Engineer: The target is a DUF5666 domain-containing protein from Flavilitoribacter nigricans: MSMTRLLAALGLFMLTLNACSAPEKAPDHFIKGTVEGIQNGKDGYTAKIKTEDNETYFVTVSTANLSDPTQYKAVEIGSVIEVQGDEWTMGEDKQITVRQMK

The starting design is a 73-residue minibinder: SKKRMRRKLRKFKRKMRKKFPFDDFDELWDEFEREFVEQFGDLDDELSDDELEELMGMAMGAFMRRKYWGASQ

Modelled complex:
Amino acid sequence: MSMTRLLAALGLFMLTLNACSAPEKAPDHFIKGTVEGIQNGKDGYTAKIKTEDNETYFVTVSTANLSDPTQYKAVEIGSVIEVQGDEWTMGEDKQITVRQMK
Amino acid sequence: SKKRMRRKLRKFKRKMRKKFPFDDFDELWDEFEREFVEQFGDLDDELSDDELEELMGMAMGAFMRRKYWGASQ
Repeated sequence: MSMTRLLAALGLFMLTLNACSAPEKAPDHFIKGTVEGIQNGKDGYTAKIKTEDNETYFVTVSTANLSDPTQYKAVEIGSVIEVQGDEWTMGEDKQITVRQMK
Repeated sequence: SKKRMRRKLRKFKRKMRKKFPFDDFDELWDEFEREFVEQFGDLDDELSDDELEELMGMAMGAFMRRKYWGASQ
């Protein structure tokens, strides 16, 4: 790994964070949405949810990933749920690995 | 070479297995890997590591949408 590649990566990273001049912070970032689809698995599920801002998230709930496994709840289409966890993207799809749920 | 791509695919597989609690993950993965290498294998030497990782994410997202959520997604 050359120093040039490292500096270029750091520069690109810093450019993507240029919005730091006006960040608004909230308490734990829970995302609330209505369940539109569910793919069940053995030890959890992935739910497609739609927020009131019309954003789609795919949230994956499993007892292995919850900070408190007793929070685990099954969901149904039409359920309104609130989740907080590790946000990431897979292609164009916003994903959440759920750590807490209400 | 395809050796680099397959090494990166193994890393990606381990990450994705942790993200999705699906009973059929290994079967899903084998299908995805076969399609990915068939479609993009010739690009291994033309893409940076970051570009290849981004491509894997985009391809997996499209693949999952076809398998679980349909084209209306």

Where do they meet?

Analyst: On several target strands and their adjoining loops. The binder's Met16, Lys19 and Phe20 lie against target Trp88, while its helix 3 stretches from target Gly91 and Met90 to Gln39. All structures and outcomes here are computed, and none is measured.

Engineer: Do Phe20Tyr and Met60Leu together disrupt association with the target?

Analyst: Yes, predicted association is weaker than for the starting design. Binder Phe20, in the loop after helix 1, rests on target Trp88 and Met90, and Met60 in helix 3 also meets Met90. An added hydroxyl or a branched leucine may fit this nonpolar patch poorly, but the variant has no reliable pose to show it.

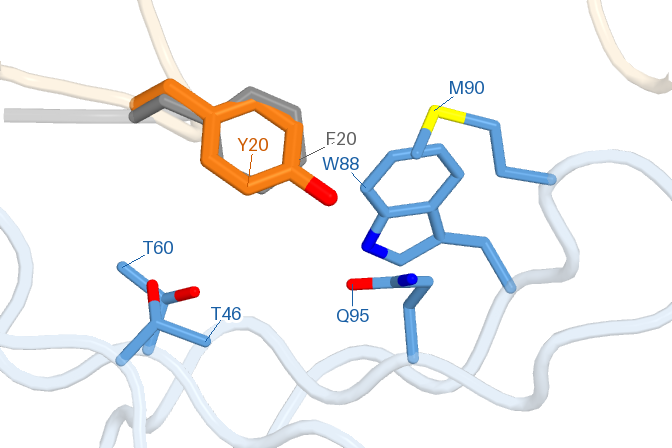
Phe20Tyr overlaid on the earlier pose, with the old side chain gray, the new one orange, and target residues including Trp88 and Met90 blue. Throughout, dashed lines are the polar contacts of just the one model drawn; some don't hold up in repeat predictions, and the text doesn't count them.

Engineer: Is Arg65Phe favourable or unfavourable for binding?

Analyst: Strongly unfavourable, by prediction. Arg65, in binder helix 3, forms a salt bridge with target Asp93. Phenylalanine cannot pair with that charge, which may be why no convincing complex emerges.

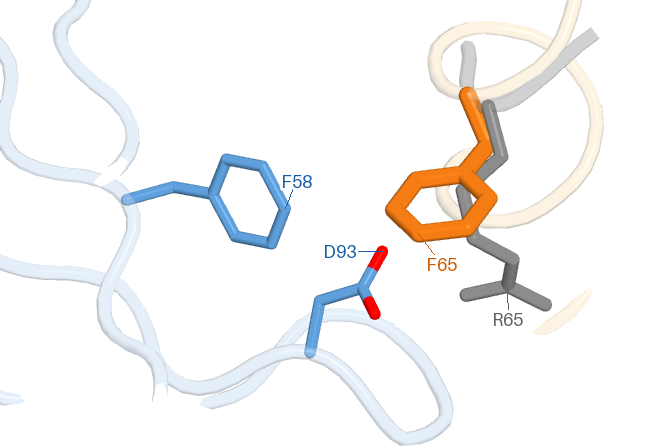
Arg65Phe overlaid on the earlier pose, near target Phe58 and Asp93.

Engineer: How would Gly61Glu change engagement with the target?

Analyst: It greatly weakens modelled engagement. Gly61 in helix 3 just grazes target Met90 and Asp93. The variant's placement is uncertain, but glutamate would plausibly be repelled by the target's acidic Glu92 and Asp93.

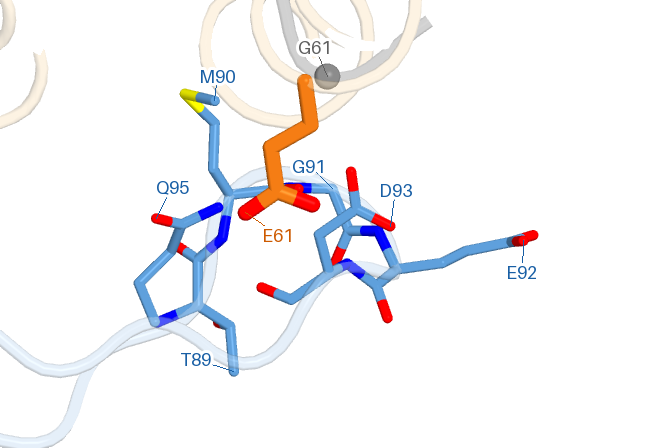
Gly61Glu overlaid on the earlier pose, near target Met90, Glu92 and Asp93.

Engineer: What would you anticipate from Arg65His with Trp69Met?

Analyst: A steep decline in predicted binding, with no dependable pose. Trp69 in helix 3 covers target Gly37, Ile38, Gln39, Thr46, Lys48 and Phe58. Methionine lacks its broad ring, and the shorter, mostly neutral histidine probably gives up the bridge to Asp93. Either could contribute.

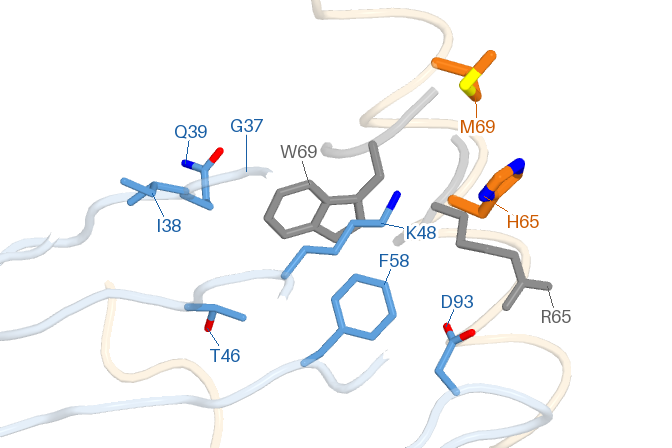
Trp69Met and Arg65His overlaid on the earlier pose, near target Gln39, Phe58 and Asp93.

Engineer: Is Tyr68Glu a gain-of-affinity substitution?

Analyst: No, predicted affinity falls sharply. Tyr68 in helix 3 leans on target Gln39. A charged, flexible glutamate presumably cannot replace that flat packing surface, though its own contacts are unresolved.

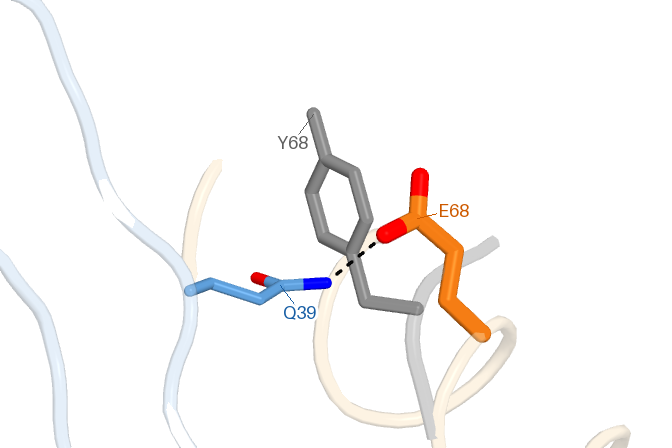
Tyr68Glu beside target Gln39.

Engineer: Which direction does binding move with Gly57Glu and Gly61Arg?

Analyst: Far downward in the prediction. Binder Gly57 makes a backbone-to-backbone hydrogen bond with target Gly91, and Gly61 lies one turn along helix 3. Two long side chains together might disturb this close approach, but without a trustworthy pose the cause stays open.

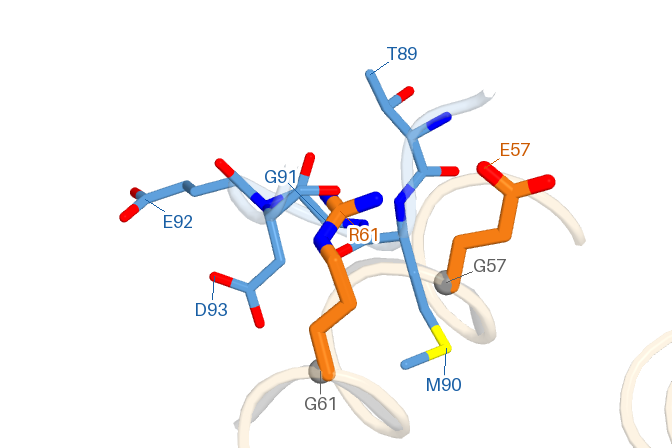
Gly61Arg and Gly57Glu overlaid on the earlier pose, near target Gly91, Glu92 and Asp93.

Engineer: Do Phe20Trp and Trp69Asp disrupt association?

Analyst: Yes, severely, according to the model, which finds no settled arrangement. Aspartate puts a small charged group where Trp69 covers the target's strands, and tryptophan enlarges the loop residue facing target Trp88 and Met90. Their effects cannot be separated.

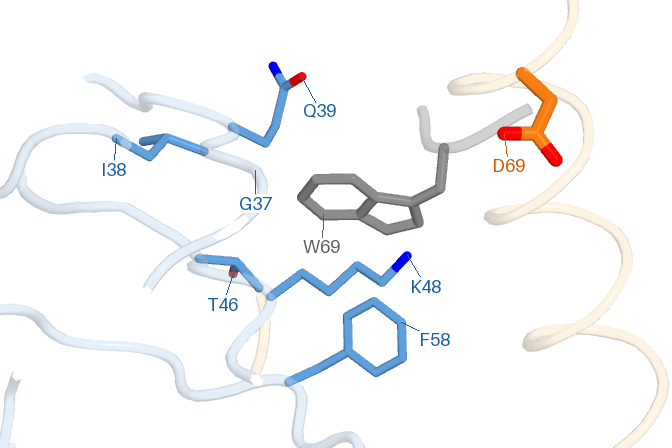
Trp69Asp overlaid on the earlier pose, near target Ile38, Lys48 and Phe58.

Engineer: Is Phe22Gly with Gln73Trp favourable or unfavourable?

Analyst: It is predicted to be very unfavourable. Binder loop residue Phe22 only brushes target Thr46, as the terminal Gln73 does Lys48, so these contacts do not explain the drop. Glycine might loosen the loop, but the variant cannot be placed reliably.

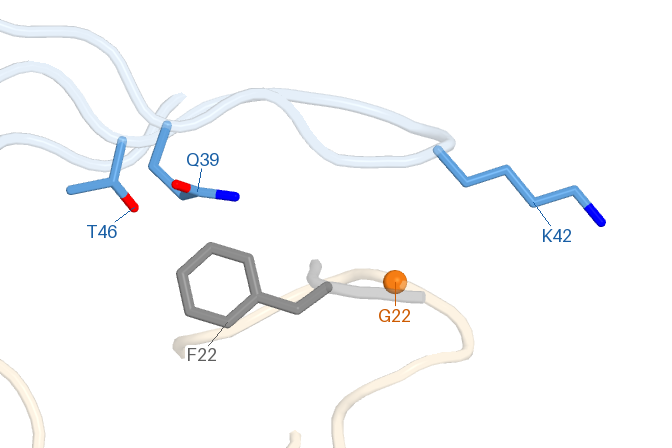
Phe22Gly overlaid on the earlier pose, near target Gln39, Lys42 and Thr46.

Engineer: How would Lys19His and Asp23Glu change engagement?

Analyst: They strengthen predicted engagement, and both enter the running best. In helix 1, His19 keeps lysine's packing on target Trp88 and adds hydrogen bonds to Trp88 and Thr97, as a polar ring can. In helix 2, Glu23 still touches target Lys42 and now reaches Asp43, despite their like charge. Binder Lys18 also gains a backbone hydrogen bond to target Asn65, while Phe20 and Pro21 settle against target Thr60 and Ala64 respectively. The credit belongs to the pair.

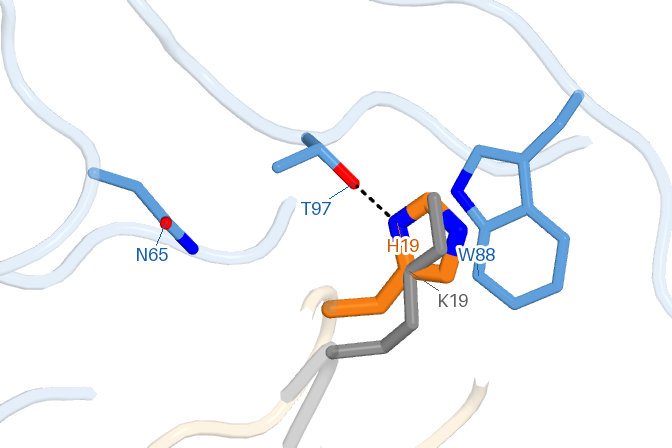
Lys19His with target Asn65, Trp88 and Thr97.

Engineer: What would you anticipate from adding Leu47Asp and Gly61Arg?

Analyst: A decline in computed binding from the new running best. Arg61 lies against target Gly91 and Asp93 and forms a salt bridge with the latter, while binder loop position 47 has no lasting target contact either way. The contacts do not explain the loss, and a new salt bridge evidently guarantees no overall gain.

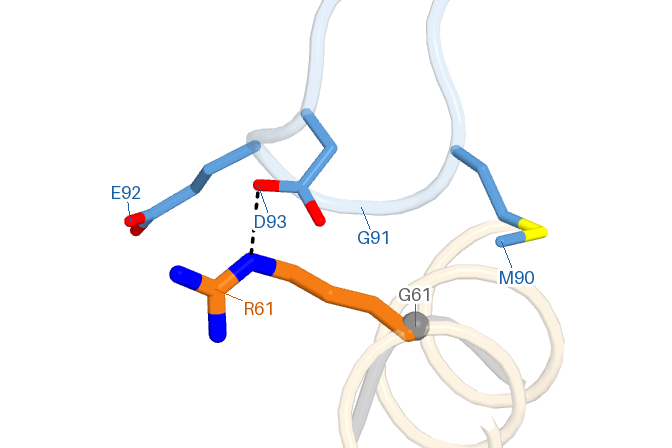
Gly61Arg with target Gly91, Glu92 and Asp93.

Engineer: Do Phe22Leu and Gly61Asp bring a gain of affinity?

Analyst: No, expected affinity drops greatly, and the pose becomes uncertain. In the running best, Phe22 nestles against target Gly41, Asp43, Gly44, Tyr45 and Thr60. Leucine may cover that surface less well, and Asp61 would again put negative charge near target Asp93.

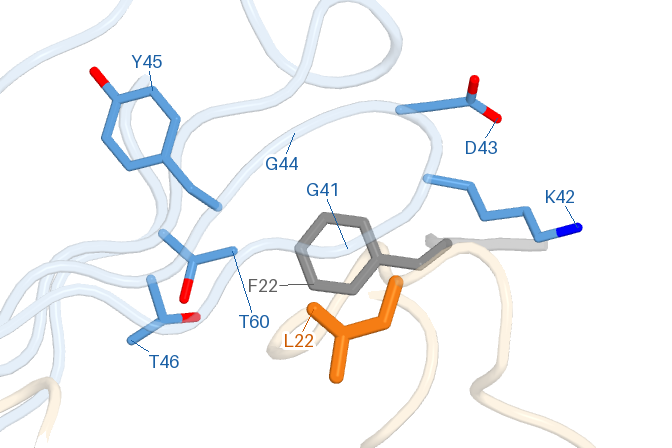
Phe22Leu overlaid on the earlier pose, near target Gly44, Tyr45 and Thr60.

Engineer: Which way does binding move with Phe22Thr and Tyr68Ser?

Analyst: Sharply downward, as modelled, with no credible complex. Small polar side chains replace two rings, one by target Gly44 and Tyr45 and one on Gln39. Lost packing at either site is a likely cause.

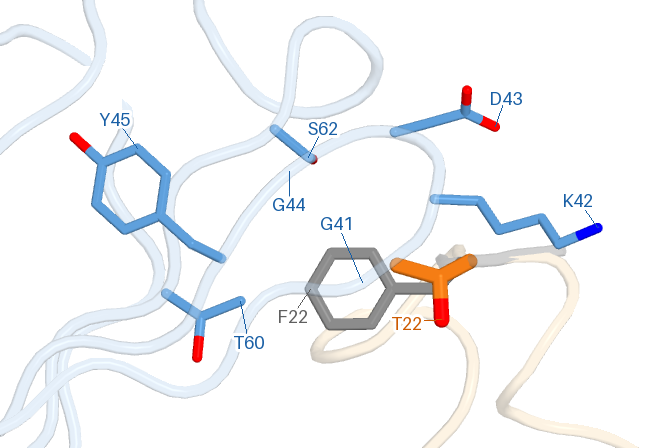
Phe22Thr overlaid on the earlier pose, near target Asp43, Gly44 and Tyr45.

Engineer: Does Gly57Ser disrupt association?

Analyst: No, it promotes predicted association and joins the running best. Ser57 keeps the backbone-to-backbone bond with target Gly91 and adds a side-chain hydrogen bond to that same backbone. Its hydroxyl probably reinforces the existing contact.

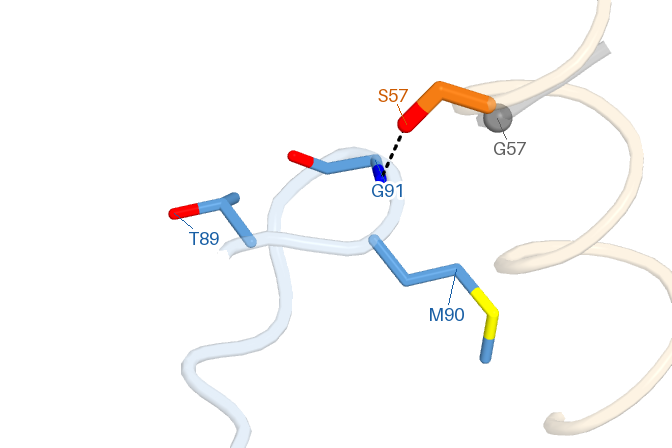
Gly57Ser with target Thr89, Met90 and Gly91.

Engineer: Is Ser57Gln with Met64Val favourable or unfavourable?

Analyst: Neither; the prediction looks neutral, so the running best keeps Ser57 and Met64. Gln57 preserves the hydrogen bonding to target Gly91 and also touches Met90. Further along helix 3, Val64 meets Met90 as methionine does, while binder Met58 loses contact with target Glu92. Small gains and losses may cancel.

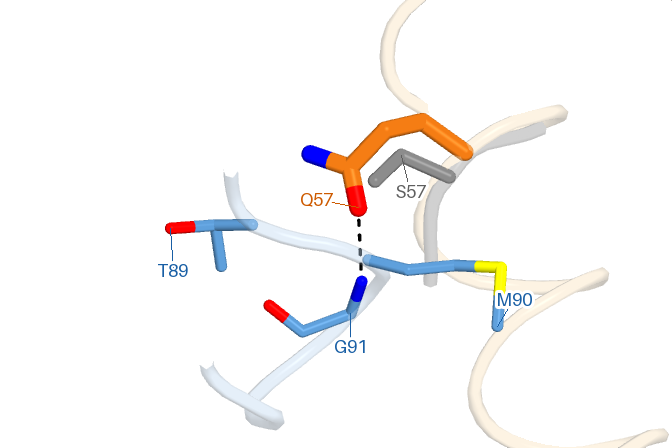
Ser57Gln with target Thr89, Met90 and Gly91.

Engineer: How would His19Phe and Glu23Tyr change engagement?

Analyst: They weaken computed engagement greatly. Phe19 still rests on target Trp88 but cannot make histidine's hydrogen bonds. Tyr23 touches target Gly41 and Lys42, without the salt bridge to Lys42 that Glu23 has in the running best. The binder also shifts, gaining a backbone bond from Pro21 to target Lys42 but losing contacts that include Lys18 with target Asn65 and Phe20 with target Thr60. Aromatic packing seems a poor trade for the polar contacts.

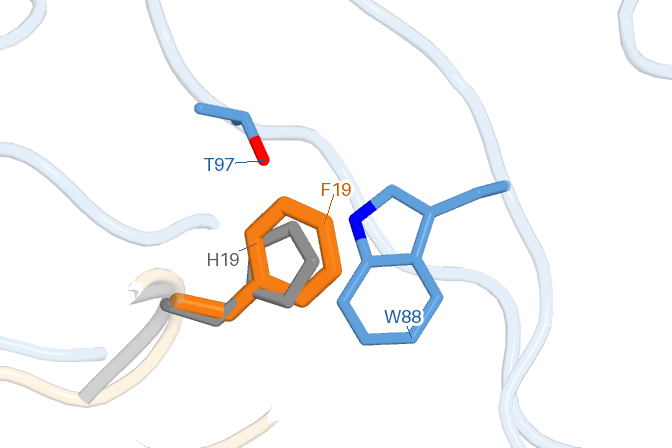
His19Phe near target Trp88 and Thr97, with the old binder overlaid on the new pose.

Engineer: What would you anticipate from Asp24Glu with Glu46Leu?

Analyst: An improvement in predicted binding, so both helix 2 substitutions carry forward. Asp24 hardly reaches target Lys42, whereas the longer Glu24 hydrogen-bonds to its backbone and lies against Gly41. Meanwhile, binder Phe22 loses its packing on Gly41, and Glu23 its packing on Lys42. Binder position 46 has no persistent target contact before or after. Extra reach is a plausible explanation, but Leu46 could help indirectly.

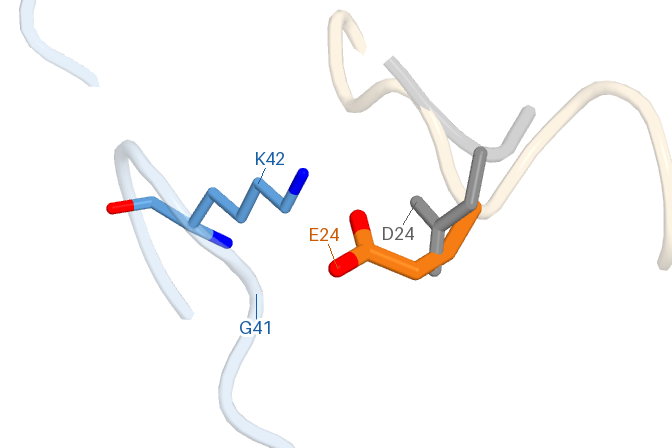
Asp24Glu with target Gly41 and Lys42.

Engineer: Is Met60Ser a gain-of-affinity substitution?

Analyst: No, it greatly reduces predicted affinity. Met60 sits against target Met90, which the short, polar serine scarcely reaches. Binder Tyr68 gains a backbone hydrogen bond to target Gln39, apparently too little to offset the lost nonpolar contact.

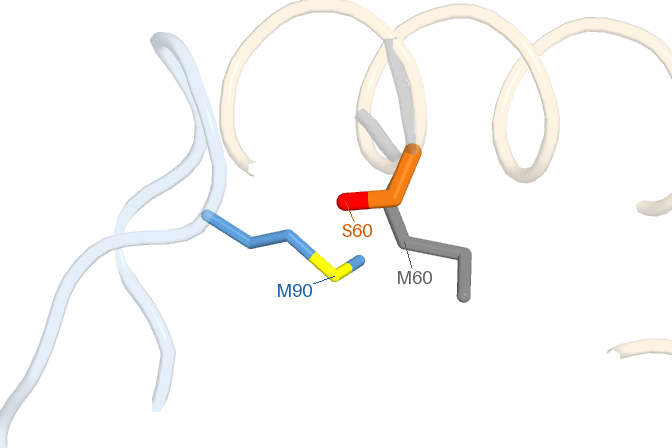
Met60Ser near target Met90, with the old binder overlaid on the new pose.

Engineer: Which design is best overall?

Analyst: The one carrying Lys19His, Asp23Glu, Asp24Glu, Glu46Leu and Gly57Ser. It is predicted to bind far better than the start, with a confidently modelled interface. Its sequence is: SKKRMRRKLRKFKRKMRKHFPFEEFDELWDEFEREFVEQFGDLDDLLSDDELEELMSMAMGAFMRRKYWGASQ

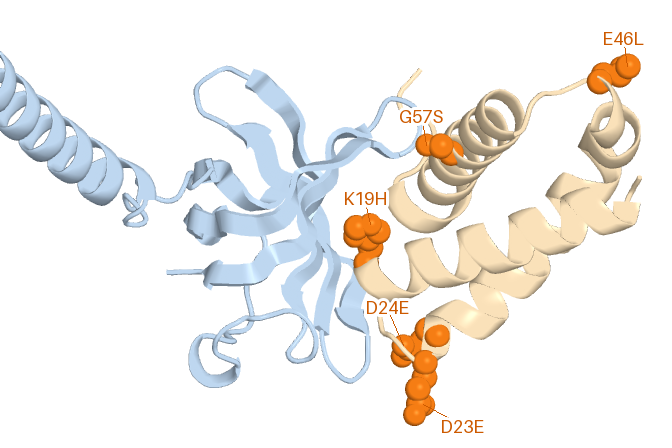
The whole final complex, with the target pale blue, the binder pale orange, and side chains that differ from the start as orange spheres.

Engineer: What does this target want from a binder?

Analyst: The predictions favour nonpolar cover over target Trp88 and Met90, supplied by binder Met16, Phe20, Met60 and Met64, although valine appears tolerated at 64. They also favour aromatic rings at 22, against the target's Asp43 to Tyr45, at 68, on Gln39, and at 69, across the strands.

Around that packing, they favour well-matched polar groups: His19 for target Trp88 and Thr97, glutamates at 23 and 24 for the charge and backbone of Lys42, a hydrogen-bonding side chain such as serine at 57 for Gly91, and Arg65 for Asp93. Single substitutions support the choices at 57, 60, 65 and 68, while the others rest on paired changes or contacts alone.

The predictions argue against putting an acid at binder position 61, removing the positive charge at 65, shrinking Met60 or the aromatic rings, and trading the polar pair at 19 and 23 for residues that only pack.